Designing a minibinder for the NlpC/P60 domain of Cgl2188

A cysteine, the hallmark residue of NlpC/P60 enzymes, sits at this binding site among loops rich in aromatic and small polar side chains. The target is the NlpC/P60 domain of Cgl2188, a probable endopeptidase from Corynebacterium glutamicum.

Target sequence: ASTGQAIVDAARTKIGSPYGWGATGPNAFDCSGLTSWAYSQVGKSIPRTSQAQAAQGTPVAYSDLQAGDIVAFYSGATHVGIYSGHGTVIHALNSSTPLSEHSLDYMPFHSAVRF

The starting minibinder, 90 residues long: SNWEVIKVKIEDENGKEVTLDLQRNKKKDIFFVAVEMFKGETEKETLERVKKKVVAKLEKLGYKNITAEAHGKNEAENYRYLQIRFTEKQ

In silico complex, binder last:
Amino acid sequence: ASTGQAIVDAARTKIGSPYGWGATGPNAFDCSGLTSWAYSQVGKSIPRTSQAQAAQGTPVAYSDLQAGDIVAFYSGATHVGIYSGHGTVIHALNSSTPLSEHSLDYMPFHSAVRF
Amino acid sequence: SNWEVIKVKIEDENGKEVTLDLQRNKKKDIFFVAVEMFKGETEKETLERVKKKVVAKLEKLGYKNITAEAHGKNEAENYRYLQIRFTEKQ
């Protein structure tokens, strides 16, 4: 499997986990904690915050999204998730929502990056 | 992308101008906005000021029957999310 698919597979193992402010796994995650944790599972280090991830990755056009890309949502890139490859995003949304997978159109797209 | 942006200006707790981006999927009658909570205000206070400014801006642009409702939050980074729905645009 590609590195991107391996990142997605890692993130999928954590669907249902609770959201935790400042958490980076393995038992709870915030949005950028999940992305950083999933990347660590394939030996890659990425910035800790959603804004830093969105700023430091290689830009990816919406039409060029591939499995494992980091998608940032809302102005200011305040939320991030992992693109599944199939029109959905795996992410840790908020303290009321266990880690889940939603349509890419569930929240307003800001940008996407690849590491 | 299928997203458009409308900018709304609001003053923070110190009178400094902050610009909010209302983002809309062109296929839907819903705007989204992420709001960073202002220090010295409750969540309710900040969201009500934002809702008021957003509705006023959209009314000036010809949008009708506007409602604004909370749609989640990112407590770790102190953001709240609003959905702003409308039924018509002139």
């Amino acid at each position: 499997a590609s590195t991107g698919q391996a990142i997605v597979d890692a993130a999928r193992t954590k669907i249902g986990s609770p959201y935790g402010w400042g958490a980076t796994g393995p038992n709870a995650f915030d949005c950028s904690g999940l992305t950083s944790w999933a990347y660590s599972q394939v030996g890659k280090s990425i910035p800790r915050t959603s804004q830093a991830q969105a700023a430091q990755g290689t830009p990816v056009a919406y039409s060029d999204l591939q499995a494992g890309d980091i998608v940032a949502f809302y102005s200011g890139a305040t939320h991030v998730g992992i693109y599944s490859g199939h029109g959905t995003v795996i992410h840790a949304l908020n303290s009321s929502t266990p880690l889940s997978e939603h349509s890419l159109d569930y929240m307003p797209f800001h940008s996407a990056v690849r590491f | 992308s299928n997203w458009e942006v409308i900018k709304v200006k609001i003053e923070d707790e110190n009178g400094k101008e902050v610009t909010l981006d209302l983002q809309r999927n062109k296929k839907k009658d819903i705007f989204f906005v992420a709001v960073e909570m202002f220090k010295g205000e409750t969540e309710k206070e900040t969201l009500e000021r934002v809702k008021k400014k957003v509705v006023a801006k959209l009314e000036k642009l010809g949008y009708k029957n506007i409602t604004a409702e909370a749609h989640g939050k990112n407590e770790a980074e102190n953001y709240r999310y609003l959905q702003i729905r409308f039924t018509e645009k002139q």

Each step makes one or more changes to the template, meaning the best design so far. All structures and outcomes here are computed, and none has been measured in the lab.

Step 1. What does Y81F, in the binder's fifth strand, do? Prediction: it is expected to improve binding. The starting design has no reliable placement on the target, whereas F81 settles against target Y74, T78 and H79. Only a hydroxyl is removed, which suggests that this patch prefers a nonpolar ring. Y81F enters the template.

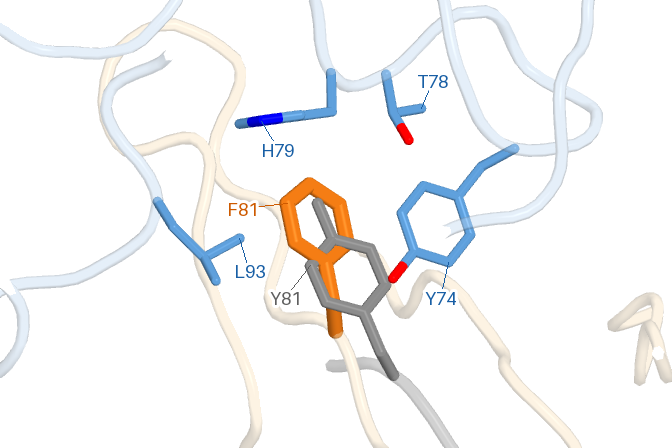
Y81F beside target Y74, T78, H79 and L93, with the old side chain gray, the new one orange and target residues blue. In every panel, a dashed line is a polar contact in that particular model; the text goes by what most predictions agree on, which may be fewer bonds.

Step 2. How does E4K+L20V+K44E fare, in the first two strands and first helix? Prediction: the calculation disfavors it. None of the original residues touches the target consistently, yet the binder's placement becomes uncertain. The contacts do not explain why.

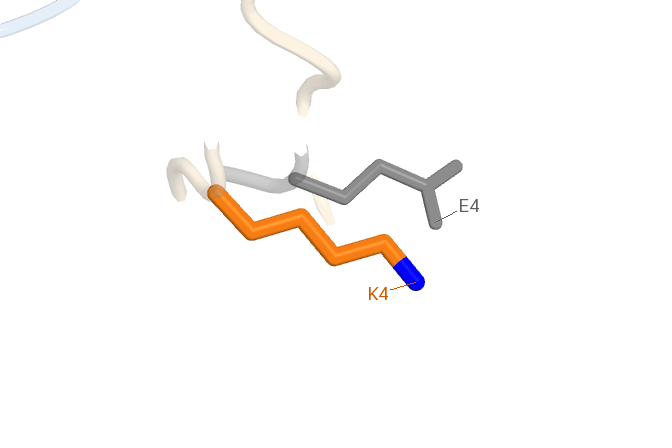
E4K, with no target residue near enough to draw.

Step 3. What if Y79A trims a ring from the fifth strand? Prediction: the change is harmless but brings no gain. Alanine still rests against target T78. Binder K73 and E77 lose hydrogen bonds to target S95 and S50, while new contacts, including a salt bridge from binder K27 to target D105, may compensate. The template keeps Y79.

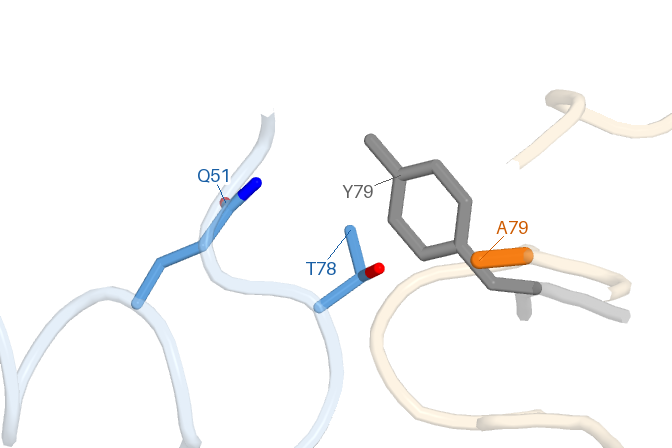
Y79A with target Q51 and T78.

Step 4. What comes of K73G+A76L+Y79A, spanning the fourth strand, the fifth and the loop between? Prediction: a weaker binder is expected, with no dependable pose. In the template, K73 pairs backbone to backbone with target L93 and hydrogen-bonds to S95, while binder A76 only grazes target W21 and D30. Y79A is tolerated alone, so suspicion falls on the other changes or the combination.

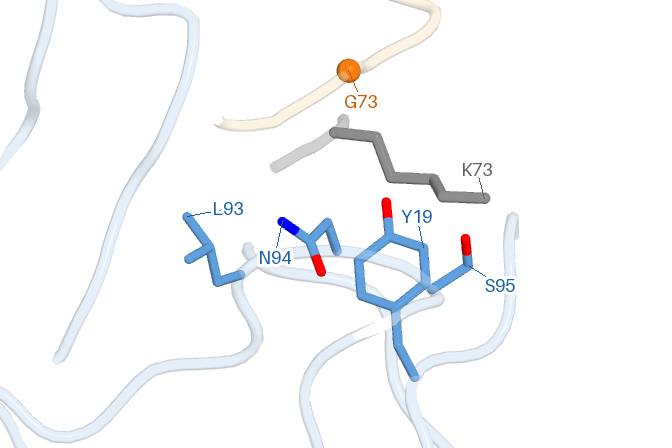
K73G with target Y19, L93, N94 and S95.

Step 5. How about H71W+G72V+E77N, in the fourth strand and that loop? Prediction: the set impairs binding and leaves the pose unresolved. Binder H71 lies against target Y106, and binder G72 skims target L93 and N94, so larger residues may crowd the strand. Binder E77 also has hydrogen bonds to target T49, S50 and Q51 at stake. No single change can be blamed.

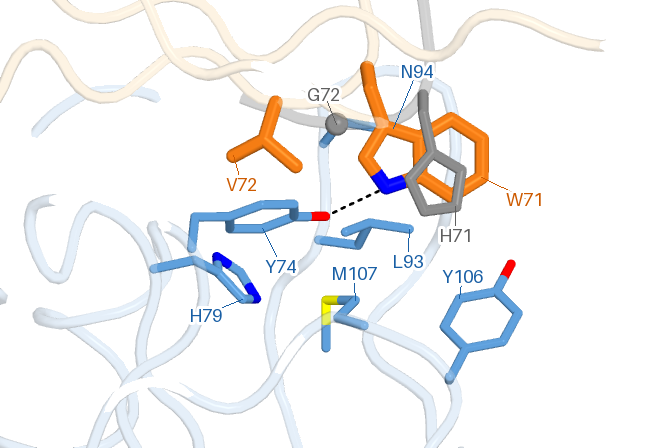
H71W+G72V near target Y74, H79, L93, N94 and Y106.

Step 6. Where does H71N+E75W+E77Y lead? Prediction: the design is inferior by the score and cannot be placed reliably. It replaces the ring next to target Y106 and both loop glutamates, of which E75 lies against target Y19 and W21. Two bulky aromatics may fit this turn poorly, though their effects are not separated from that of H71N.

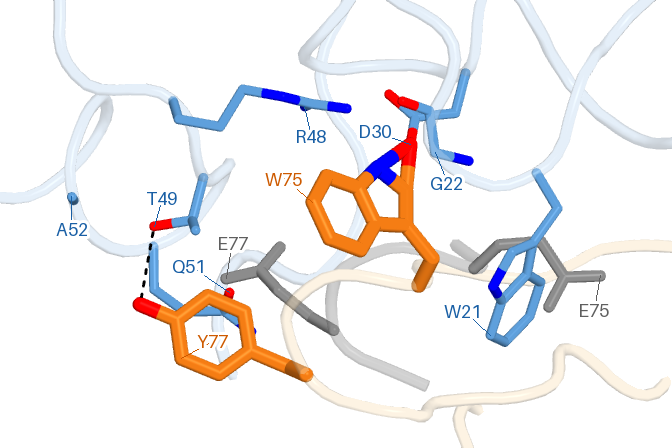
E75W+E77Y near target W21, D30, R48, T49 and Q51.

Step 7. What does K73G do alone? Prediction: it is harmful, and the pose becomes uncertain. Glycine could in principle keep the backbone bond to target L93, but it has no side chain to lay against N94 and S95, and it probably loosens the strand. This change could account for step 4.

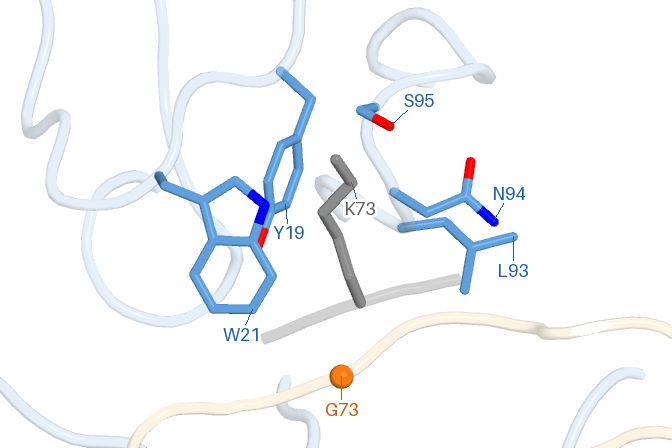
K73G with target Y19, W21, L93, N94 and S95.

Step 8. What happens with D21T+H71M+F81L, spread over three strands? Prediction: binding is greatly impaired, with no trustworthy placement. Binder D21 hydrogen-bonds to target S75 in the template, while binder H71 and F81 meet target Y106 and Y74, respectively. Losing the carboxylate, either ring or all three could be responsible.

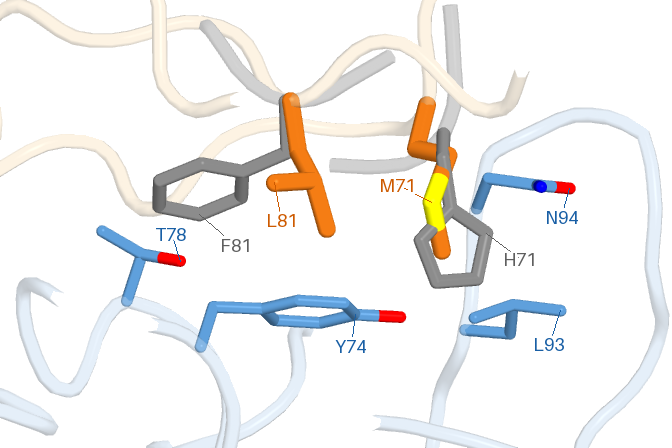
H71M+F81L near target Y74, T78, L93 and N94, with the old binder laid onto the new pose.

Step 9. How does the loop respond to E75Y? Prediction: a much weaker binder is expected, with no settled pose. The glutamate lies against target Y19 and W21 and hydrogen-bonds to both through its backbone. Aromatic neighbors do not guarantee room for another ring, and tyrosine may distort the turn that presents this backbone.

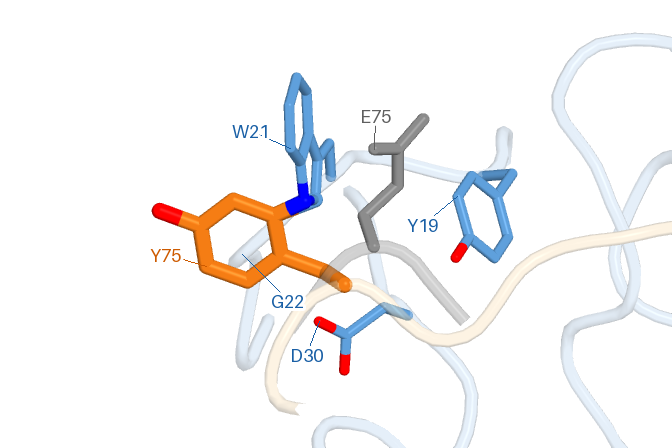
E75Y with target Y19, W21, G22 and D30.

Step 10. And N74F, in the fourth strand? Prediction: it is disfavored by the calculation, which finds no convincing pose. The asparagine hydrogen-bonds to target S50 and the backbone of T78. A phenyl ring can make neither bond and is probably too large for this polar spot.

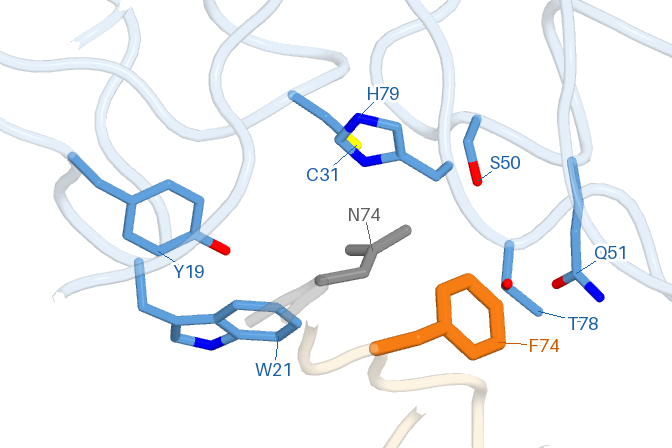
N74F among target W21, C31, S50, T78 and H79.

Step 11. What is the effect of H71I+A76K+F81I? Prediction: the design is far inferior by the score, and its placement is doubtful. Branched side chains replace the rings that meet target Y106 and Y74, and a positive charge enters the loop. As in step 8, removing both rings is a plausible but unisolated cause.

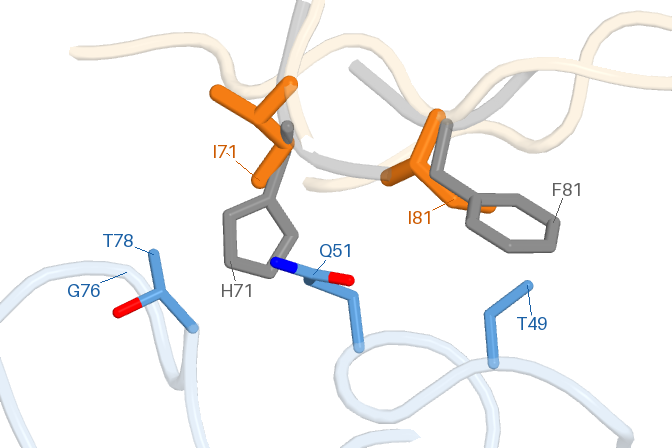
H71I+F81I near target T49, Q51, G76 and T78, with the old binder laid onto the new pose.

Step 12. What about F81V on its own? Prediction: it impairs binding, and no clear pose remains. Valine is nonpolar but probably too short to span target Y74, T78 and H79 as phenylalanine does. The template still carries only Y81F.

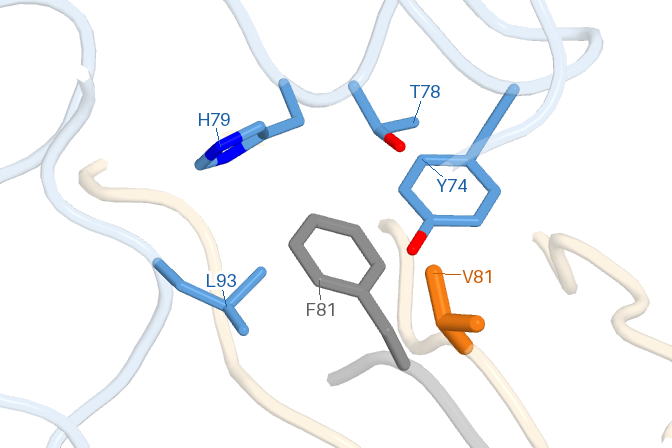
F81V with target Y74, T78, H79 and L93.

Step 13. What does the loop change A76L do alone? Prediction: it greatly improves binding. Where alanine just brushes target W21 and D30, leucine nestles against R48 and T49, plausibly covering their nonpolar portions. Binder Q83 gains a hydrogen bond to target T78, although binder K73 and E77 give up some of theirs. A76L joins the template, its benefit apparently masked by its companions in step 4.

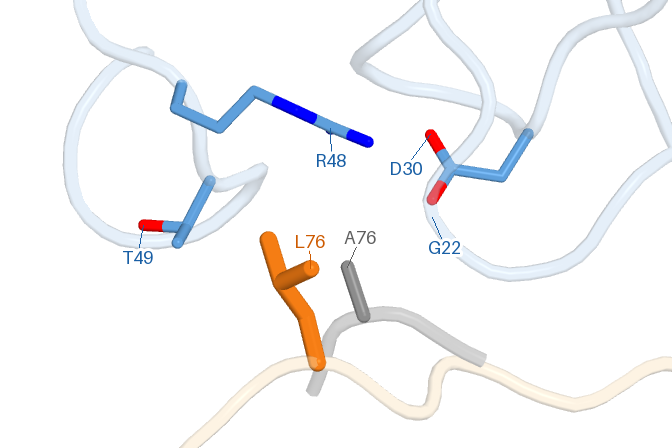
A76L with target G22, D30, R48 and T49.

Step 14. How does F32Q+E36K+H71F fare, in the third and fourth strands? Prediction: the calculation strongly favors it. Binder Q32 keeps the contacts with target Y74 and P108 and adds hydrogen bonds to Y74 and the Y106 backbone. Binder F71 preserves histidine's contacts with target L93, N94 and Y106, while position 36 has no lasting contact before or after. Elsewhere, binder N2 and N25 gain hydrogen bonds to target D105, and binder Q83 lets go of target Y74 and T78. The added polar bonds may explain the gain, but no change is tested alone. All three are carried forward.

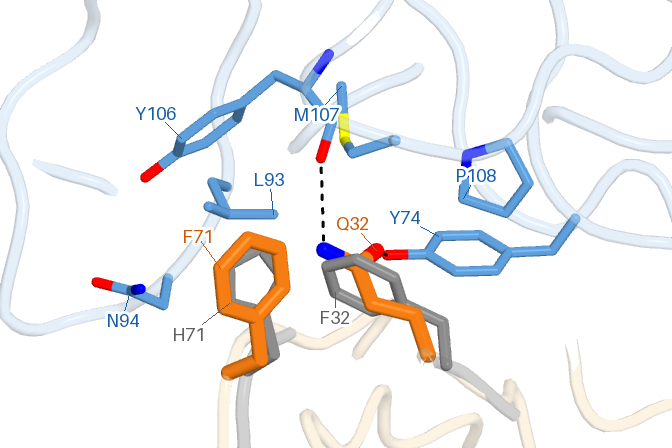
F32Q+H71F with target Y74, L93, N94, Y106 and P108.

Step 15. What follows from N2Y+K73F+E75K, near the binder's N-terminus and around the same loop? Prediction: a far weaker binder is expected, although all three positions still touch the target. Binder Y2 lacks asparagine's hydrogen bond to target D105, and binder W3 and N25 lose theirs to that side chain. Binder F73 drops the bonds to target Y19 and S95, and binder K75 no longer leans on Y19, though its backbone bond survives. The thinner polar network is a likely cause, and the template stays as it is.

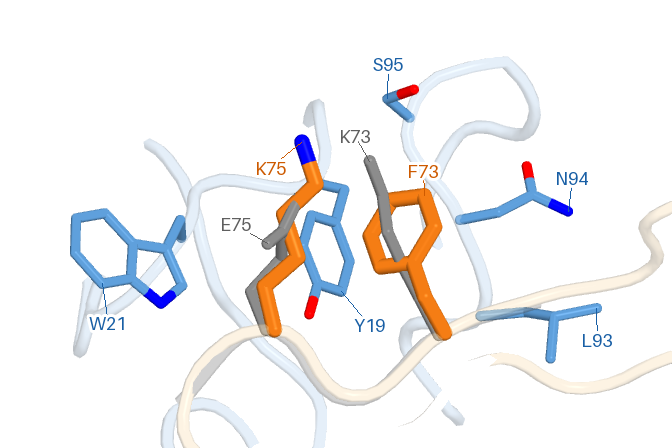
K73F+E75K with target Y19, W21, L93, N94 and S95.

The best design overall comes from step 14 and carries F32Q+E36K+H71F+A76L+Y81F. It has a confidently modelled interface and is predicted to bind far better than the start.

Final sequence: SNWEVIKVKIEDENGKEVTLDLQRNKKKDIFQVAVKMFKGETEKETLERVKKKVVAKLEKLGYKNITAEAFGKNELENYRFLQIRFTEKQ

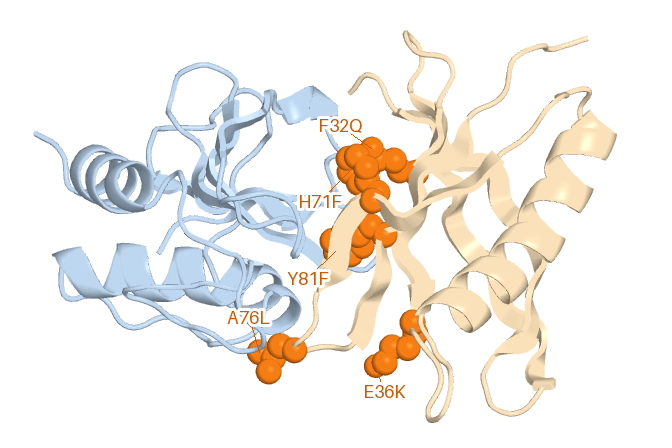
The final complex, with the target pale blue, the binder pale orange and side chains that differ from the start as orange spheres.

The predictions favor an interface carried mainly by binder positions 71 to 81. The clearest preferences are phenylalanine at 81, against target Y74, T78, H79 and L93, and leucine at 76, against target R48 and T49. Polar residues surround that leucine: binder K73 runs along target L93 and S95, binder N74 and E77 bond to target S50, and binder E75 meets target Y19 and W21. A ring at binder position 71 and glutamine at 32 are favored as part of a group, while binder N2, W3 and N25 supply hydrogen bonds to target D105.

The same predictions argue against glycine at binder position 73, phenylalanine at 74, tyrosine at 75, and valine or tyrosine at 81. Less directly, they warn against replacing the rings at 71 and 81 together with aliphatic side chains, and against giving up the hydrogen bonds around target D105.